Target, a DUF3572 domain-containing protein from Alphaproteobacteria (possibly a single domain of it): MAIAALGHLAARPDLLERLFSLSGMAPGDLAAGAGDPDTLGAILDFVLADEPVLLAFCEDAGLSPETVMRARARLPGAPVWE

Starting design, an 83-residue minibinder: SAAAAAGSGETPAERRARRERIHEMKIAIIEFIVNLVRRYGDVLTEEDIREMLPALRKTRRSDSPEVRRRAREARAEVEALLQ

Here is the predicted structure of the unmutated complex.
């Protein structure tokens, strides 16, 4: 799931910049964090935090928003969303 | 932000710097995928692997020859895993 999200963001440079700005990661931190649940969670948190971003990603990936939320919930440190 | 601090719009130098940062960010995505393949290749799910090629294709849409080259090299590693 996070790989698909990064692919979506790669086509959207404005969103990609926002990912790094809001997460506080440098580009090298992303690459080094491959497979790290905290890094994966940060990517999904970014997508989940903005409904237009989430809906665009879901349309691009053929996913439901609920599927993205469940994927995030399986990672440690998931925020509670209502 | 730099714009708020300076009270001016984006300069040509700031545009070039932003473009270089975008290239670095795309390279980081490519390296993220390569690191997954190299570190976790024998435990990656089929779904993980199926997401990699489209993601690399999207990074290849860069006007940077280096980004395109790295995306091609990463694709070759992913395809080797699929053999």
């Amino acid at each position: 799931m996070a790989i698909a999200a990064l692919g979506h963001l790669a086509a959207r440079p404005d969103l990609l910049e926002r990912l790094f700005s809001l997460s506080g990661m440098a580009p090298g931190d992303l690459a080094a964090g491959a497979g790290d649940p905290d890094t994966l969670g940060a990517i999904l948190d970014f997508v989940l935090a903005d409904e237009p971003v989430l809906l665009a990603f879901c349309e691009d990936a053929g996913l439901s928003p609920e599927t993205v939320m469940r994927a995030r919930a399986r990672l440690p440190g998931a925020p509670v969303w209502e | 932000s730099a714009a708020a601090a300076a009270g001016s719009g984006e300069t040509p130098a700031e545009r070039r710097a932003r473009r270089e940062r975008i290239h670095e960010m795309k390279i980081a995505i490519i390296e993220f995928i390569v690191n997954l393949v190299r570190r976790y290749g024998d435990v990656l799910t089929e779904e993980d692997i199926r997401e990699m090629l489209p993601a690399l294709r999207k990074t290849r849409r860069s006007d940077s020859p280096e980004v395109r080259r790295r995306a091609r090299e990463a694709r070759a590693e992913v395809e080797a895993l699929l053999q």

The site was largely helical. Target residues I3, L6, A10, L16, F20, L30, L40 and I43 formed a nonpolar surface, bordered by the acidic E17 and D60 and by accessible backbone at M1, A4, A31 and A32. The binder met this surface with its second and third helices. Every structure and binding outcome described here was predicted computationally, and none was measured. Each candidate was made from, and compared with, the best design up to that point, termed the baseline.

The first candidate carried E51S in helix 3, where the glutamate had hydrogen-bonded to the backbone of target M1 and A4 and packed against both and I3. Its binding was predicted to trail that of the baseline, and it was set aside. The serine only grazed target I3 and was probably too short to reach the backbone.

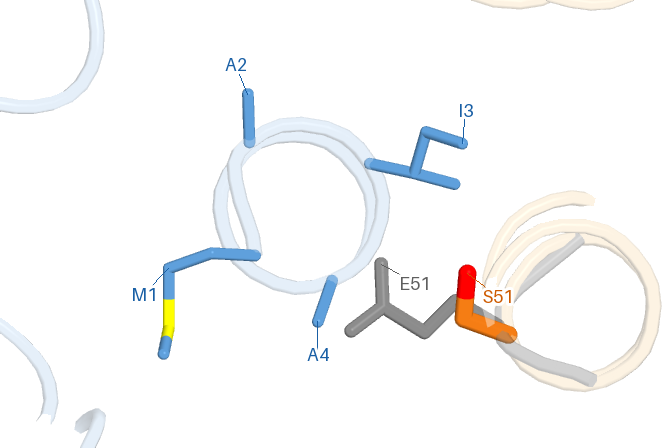
E51S near target M1, A2, I3 and A4, with the old side chain in gray, the new one in orange and target residues in blue. Dashes in these pictures mark polar contacts in a single prediction; the text follows the consensus of the predictions, so the two can differ.

V43R altered a binder loop residue that had no steady contact with the target. When this mutation was made, predicted binding went up, and the candidate became the baseline. The arginine formed no steady contact either, so the interface contacts did not explain the gain.

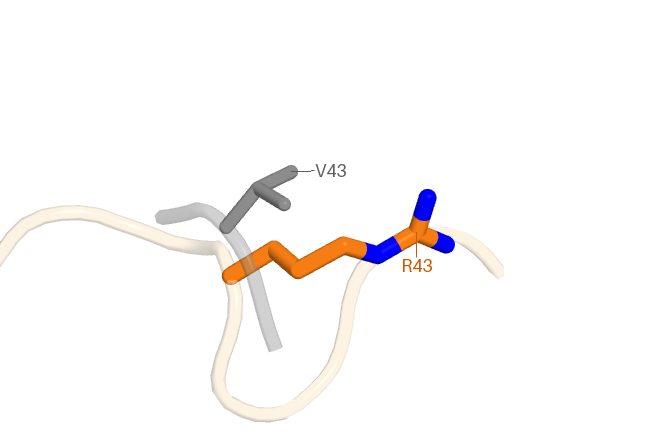
V43R, with no target residue near enough to be drawn.

T59L replaced a helix 3 threonine that lightly touched target A10. With T59L in place, the target was predicted to be engaged about as well as by the baseline, which was retained. The leucine packed against target A10, but binder K58 lost its packing on target G7, and the two changes may have offset each other.

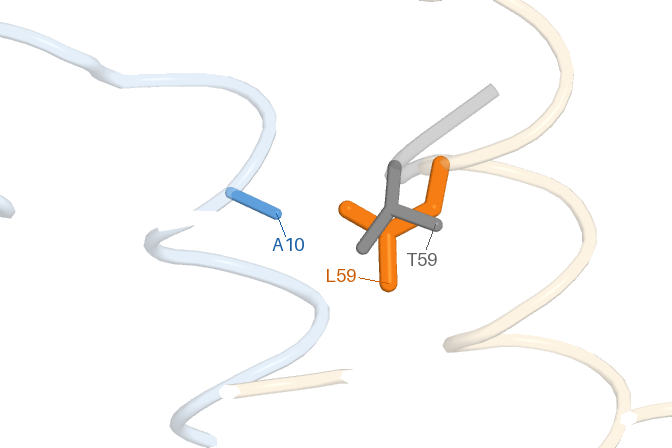
T59L beside target A10.

The next candidate combined N35D in helix 2 with M52Y in helix 3. The asparagine had hydrogen-bonded to the backbone of target A31, and the methionine had rested on target I3. Predicted binding after these mutations was far weaker, and neither was kept. The tyrosine still met target I3, but the hydrogen bond disappeared, as did the contact of binder Y40 with target G35. Aspartate cannot donate a hydrogen bond to a backbone carbonyl, which offered one explanation, although the bulkier tyrosine may also have contributed.

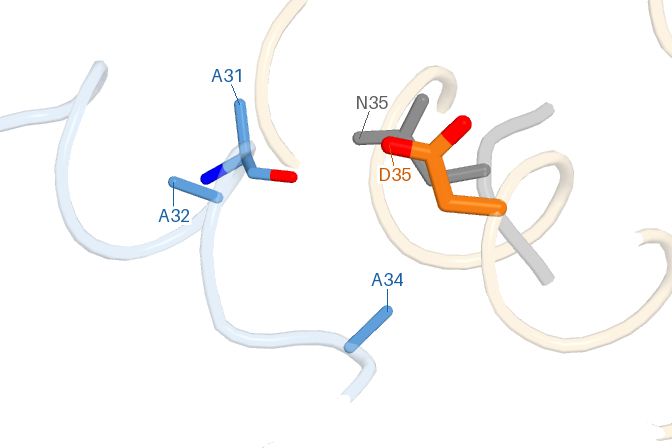
N35D beside target A31, A32 and A34.

I29T changed a helix 2 isoleucine seated against target L6, A10 and L16. Relative to the baseline, it greatly weakened the modelled association and was dropped. Of those partners, the threonine kept only L6. A smaller, polar side chain probably left this nonpolar patch poorly covered.

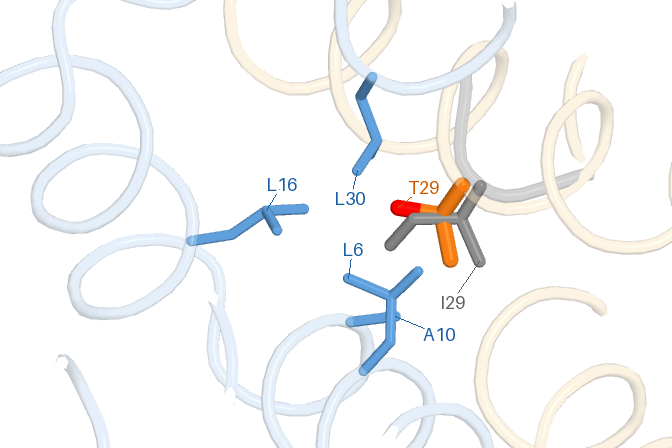
I29T among target L6, A10, L16 and L30.

T59W revisited the binder threonine that grazed target A10. The prediction was a large reduction in binding, and the baseline stood. The tryptophan packed on target A10, but binder I29 lost that contact, binder E51 lost its hydrogen bond to target A4, and binder K58 left target G7. Since leucine had been tolerated, the larger ring appeared to crowd neighbouring interactions.

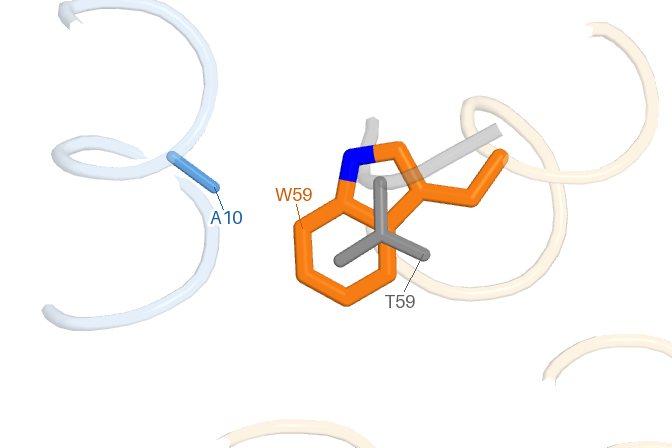
T59W beside target A10.

I29M placed methionine where the binder's isoleucine had bridged target L6, A10 and L16. Binding by this variant was predicted to fall far behind that of the baseline, so isoleucine stayed. Like threonine, methionine retained only target L6. Nonpolar character alone thus seemed insufficient, and the size and branched shape of isoleucine probably both mattered.

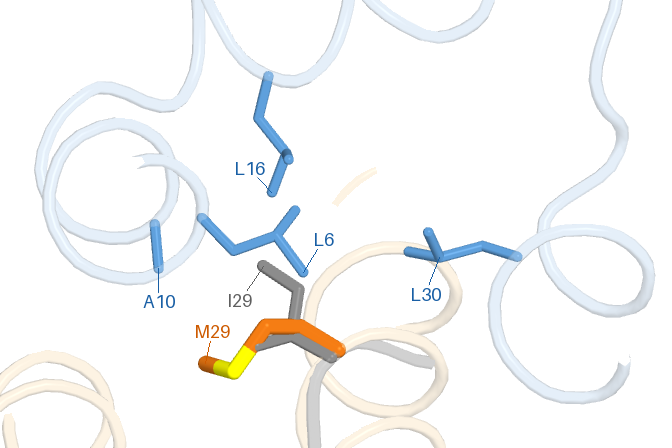
I29M among target L6, A10, L16 and L30.

I33M, one turn further along helix 2, replaced an isoleucine lying against target I3. When it was introduced, computed binding went down sharply, and the candidate was discarded. The methionine still contacted target I3, but binder E51 lost its hydrogen bond to target A4. The longer side chain may have disturbed the seating of the target's N-terminus.

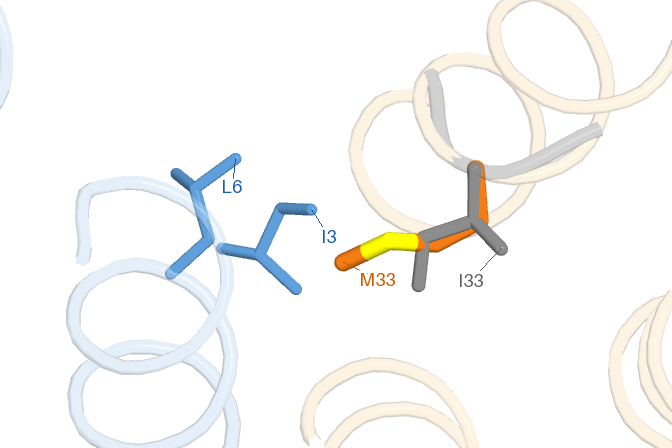
I33M beside target I3 and L6.

F32L altered the helix 2 phenylalanine that nestled among target L6, L30, A34 and L40. With F32L in place, predicted engagement was far poorer than for the baseline, and phenylalanine was retained. The complex could not be modelled reliably, leaving the leucine's contacts unknown. The aromatic ring was presumably needed to fill this hydrophobic pocket.

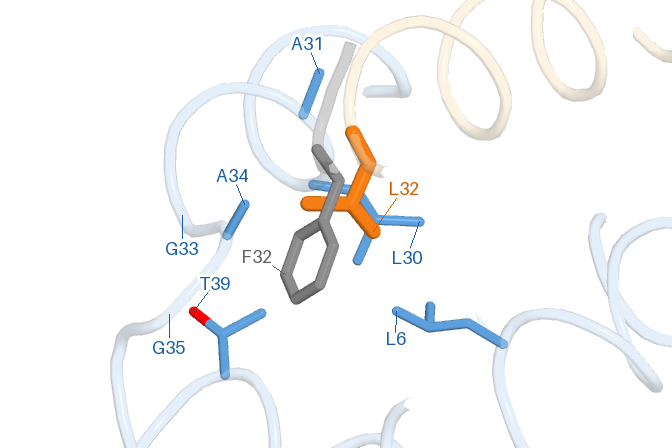
F32L with nearby target residues, including L6, L30, A34 and T39.

E24R and A28G were made together in helix 2, where the glutamate had brushed target P27 and the alanine had packed against it. Predicted binding afterwards was about the same, and the baseline was unchanged. The arginine likewise brushed target P27, while the glycine made only glancing contact with target P27, L30 and A31. Neither original side chain seemed essential, although opposing effects could not be excluded.

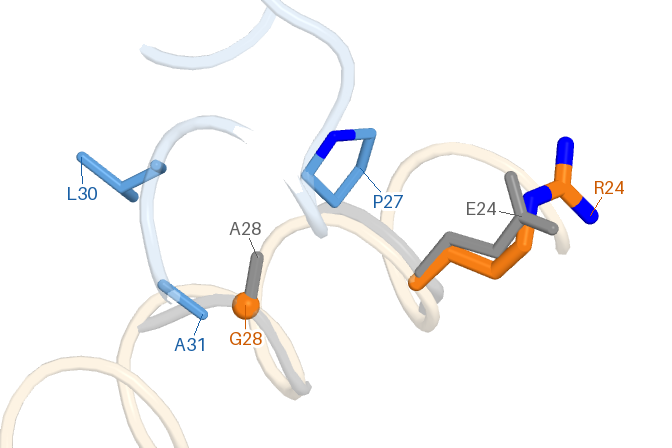
E24R and A28G near target P27, L30 and A31.

Another helix 2 candidate paired M25F with A28T. The methionine had lain across target L16, E17 and F20, and the alanine against target P27. Relative to the baseline, the pair markedly weakened the predicted association and was rejected. The phenylalanine additionally reached target P13 and P27, and the threonine reached target L30. However, binder R18 lost its salt bridge to target E17, and both it and binder I22 stopped packing there. Added bulk at either position may have levered this end of the helix away.

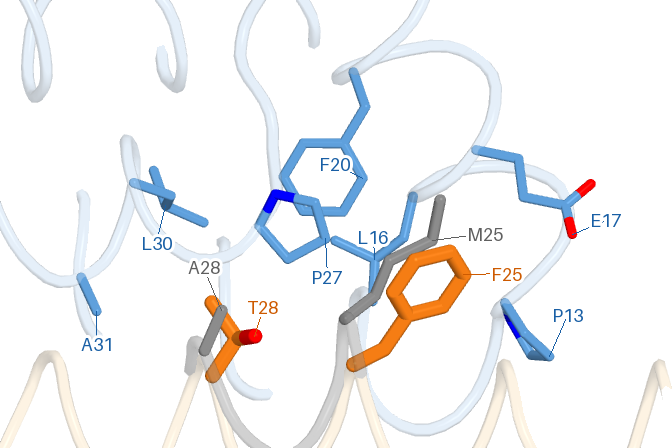
M25F and A28T with target residues including P13, L16, E17, F20, P27 and L30.

K26V in helix 2 was combined with E51I. The lysine had only skimmed target A10 and L16, whereas the glutamate had hydrogen-bonded to the backbone of target M1 and A4. The prediction was greatly reduced binding, and neither mutation was adopted. The valine made the same light contacts, and the isoleucine packed on target I3 and A4 without hydrogen bonding. As with E51S, the missing bonds were a likely cause, though K26V was not assessed alone.

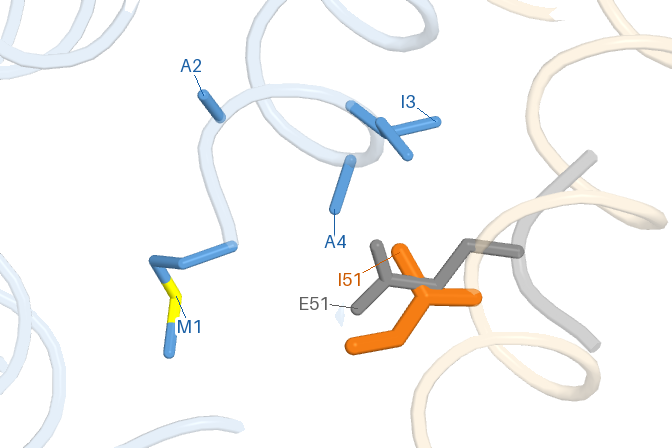
E51I beside target M1, A2, I3 and A4.

R21E and L36I changed a helix 2 arginine salt-bridged to target E17 and a leucine in the same helix that touched target I3 and A34. Predicted binding by this variant trailed the baseline by a wide margin, and it was not pursued. The new glutamate put a negative charge beside target E17, and the isoleucine no longer reached target I3. Repulsion, lost packing or both could have been responsible.

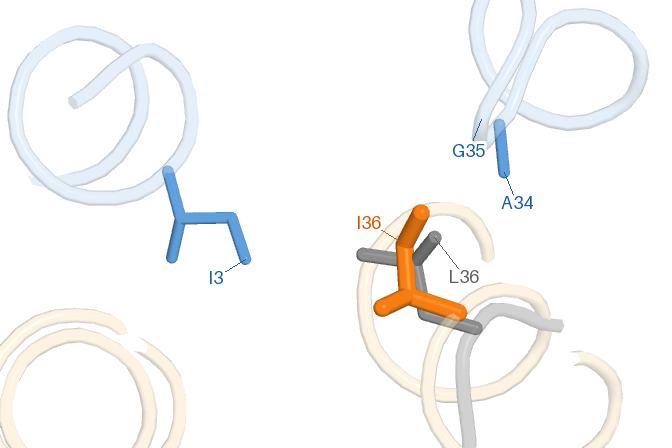
L36I beside target I3, A34 and G35.

A28F replaced the binder alanine that sat against target P27. When this mutation was made, predicted binding fell steeply, and alanine was kept. No dependable bound arrangement emerged. Together with the glycine and threonine candidates, this suggested that the helix passed too close to the target here to accommodate a large side chain.

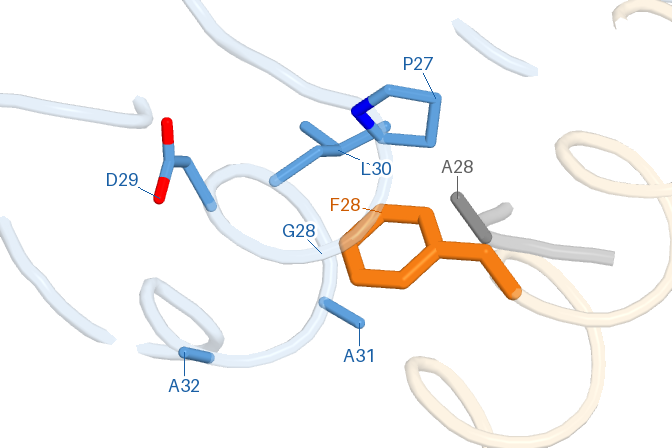
A28F laid onto the earlier design's pose, near target residues P27 to A32.

M25Q was paired with K58R in helix 3. The methionine had contacted target L16, E17 and F20, while the lysine had packed on target G7 and formed a salt bridge with target D60. With both in place, the target was predicted to be engaged better than by the baseline, and this candidate became the new baseline. The glutamine preserved the methionine's contacts, and the arginine preserved the lysine's while adding target A11. The broader guanidinium group may have improved packing, but the gain could not be assigned to either mutation alone.

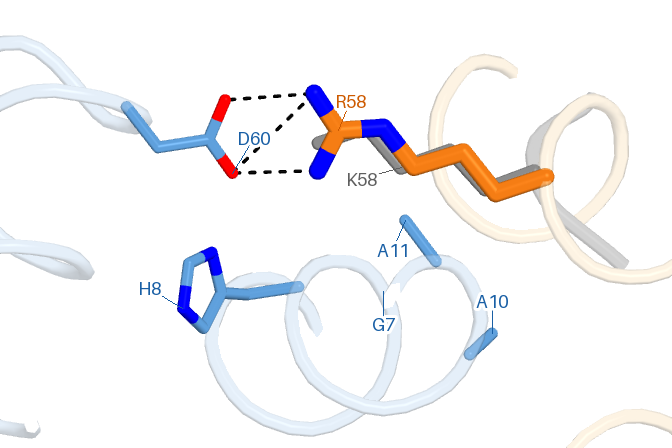
K58R near target G7, H8, A10, A11 and D60.

E51T was then combined with the reversion R58K. The glutamate had bonded to the backbone of target M1 and A4, and the arginine had contacted target G7, A11 and D60. Predicted binding after these mutations was far weaker, so the baseline remained. The threonine packed only on target I3 and made neither hydrogen bond, the lysine gave up target A11, and binder D48 lost contact with target I3. The lost bonds matched the other candidates at position 51, although the reversion may have added to the cost.

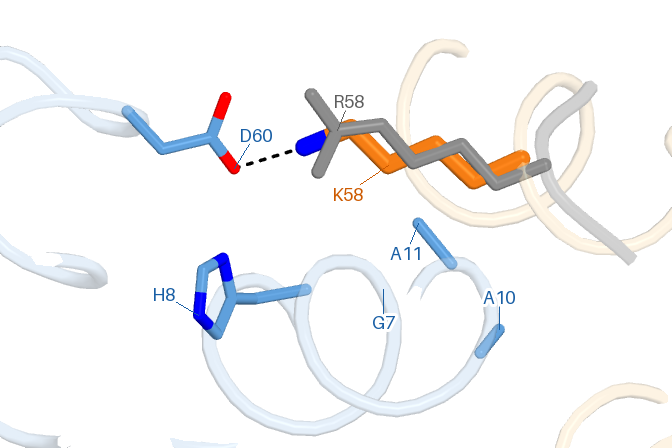
R58K near target G7, H8, A10, A11 and D60.

F32R replaced the binder ring that lay among target L6, L30, A34, L40 and I43. Relative to the baseline, it severely weakened the computed association and was not carried forward. The binder could not be placed with confidence. Arginine probably lacked the ring's fit, as leucine had, and would also have brought a charge into a nonpolar pocket.

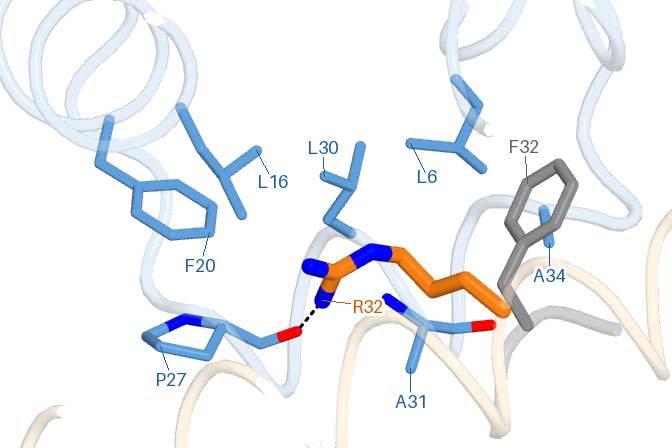
F32R with target residues including L6, L16, F20, L30 and A34.

The best design overall carried M25Q, V43R and K58R. It was predicted to bind far better than the starting design, with a confidently modelled interface.

Final design: SAAAAAGSGETPAERRARRERIHEQKIAIIEFIVNLVRRYGDRLTEEDIREMLPALRRTRRSDSPEVRRRAREARAEVEALLQ

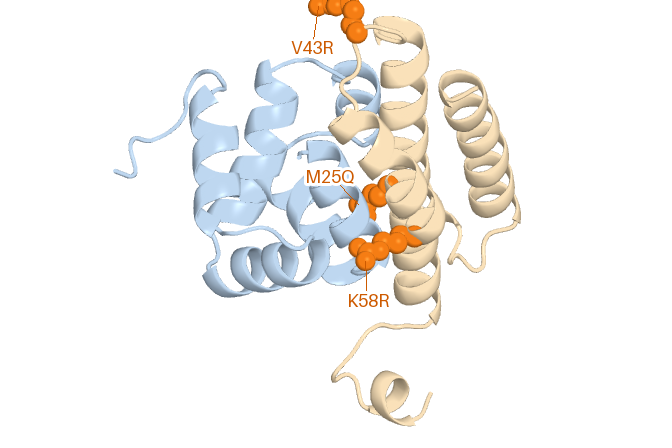
The final complex, with the target in pale blue, the binder in pale orange and the side chains changed by M25Q, V43R and K58R as orange spheres.

Overall, the predictions favored a closely fitted nonpolar core on binder helix 2: phenylalanine at position 32 in the pocket around target L6 and L30, and isoleucine at positions 29 and 33. On helix 3 they favored glutamate at position 51, bonded to the target's N-terminal backbone. Paired mutations gave less direct support for binder R21 opposite target E17, binder R58 opposite target D60, a hydrogen-bond donor at binder position 35, leucine at 36 and a slender side chain such as glutamine at 25. Arginine was also favored at binder position 43, for no evident structural reason. The changes to avoid were reshaping the core residues, removing hydrogen bonds to the target backbone, placing negative charge near target E17, and adding large rings at binder positions 28 or 59. Extra packing brought no predicted benefit when it displaced existing interactions.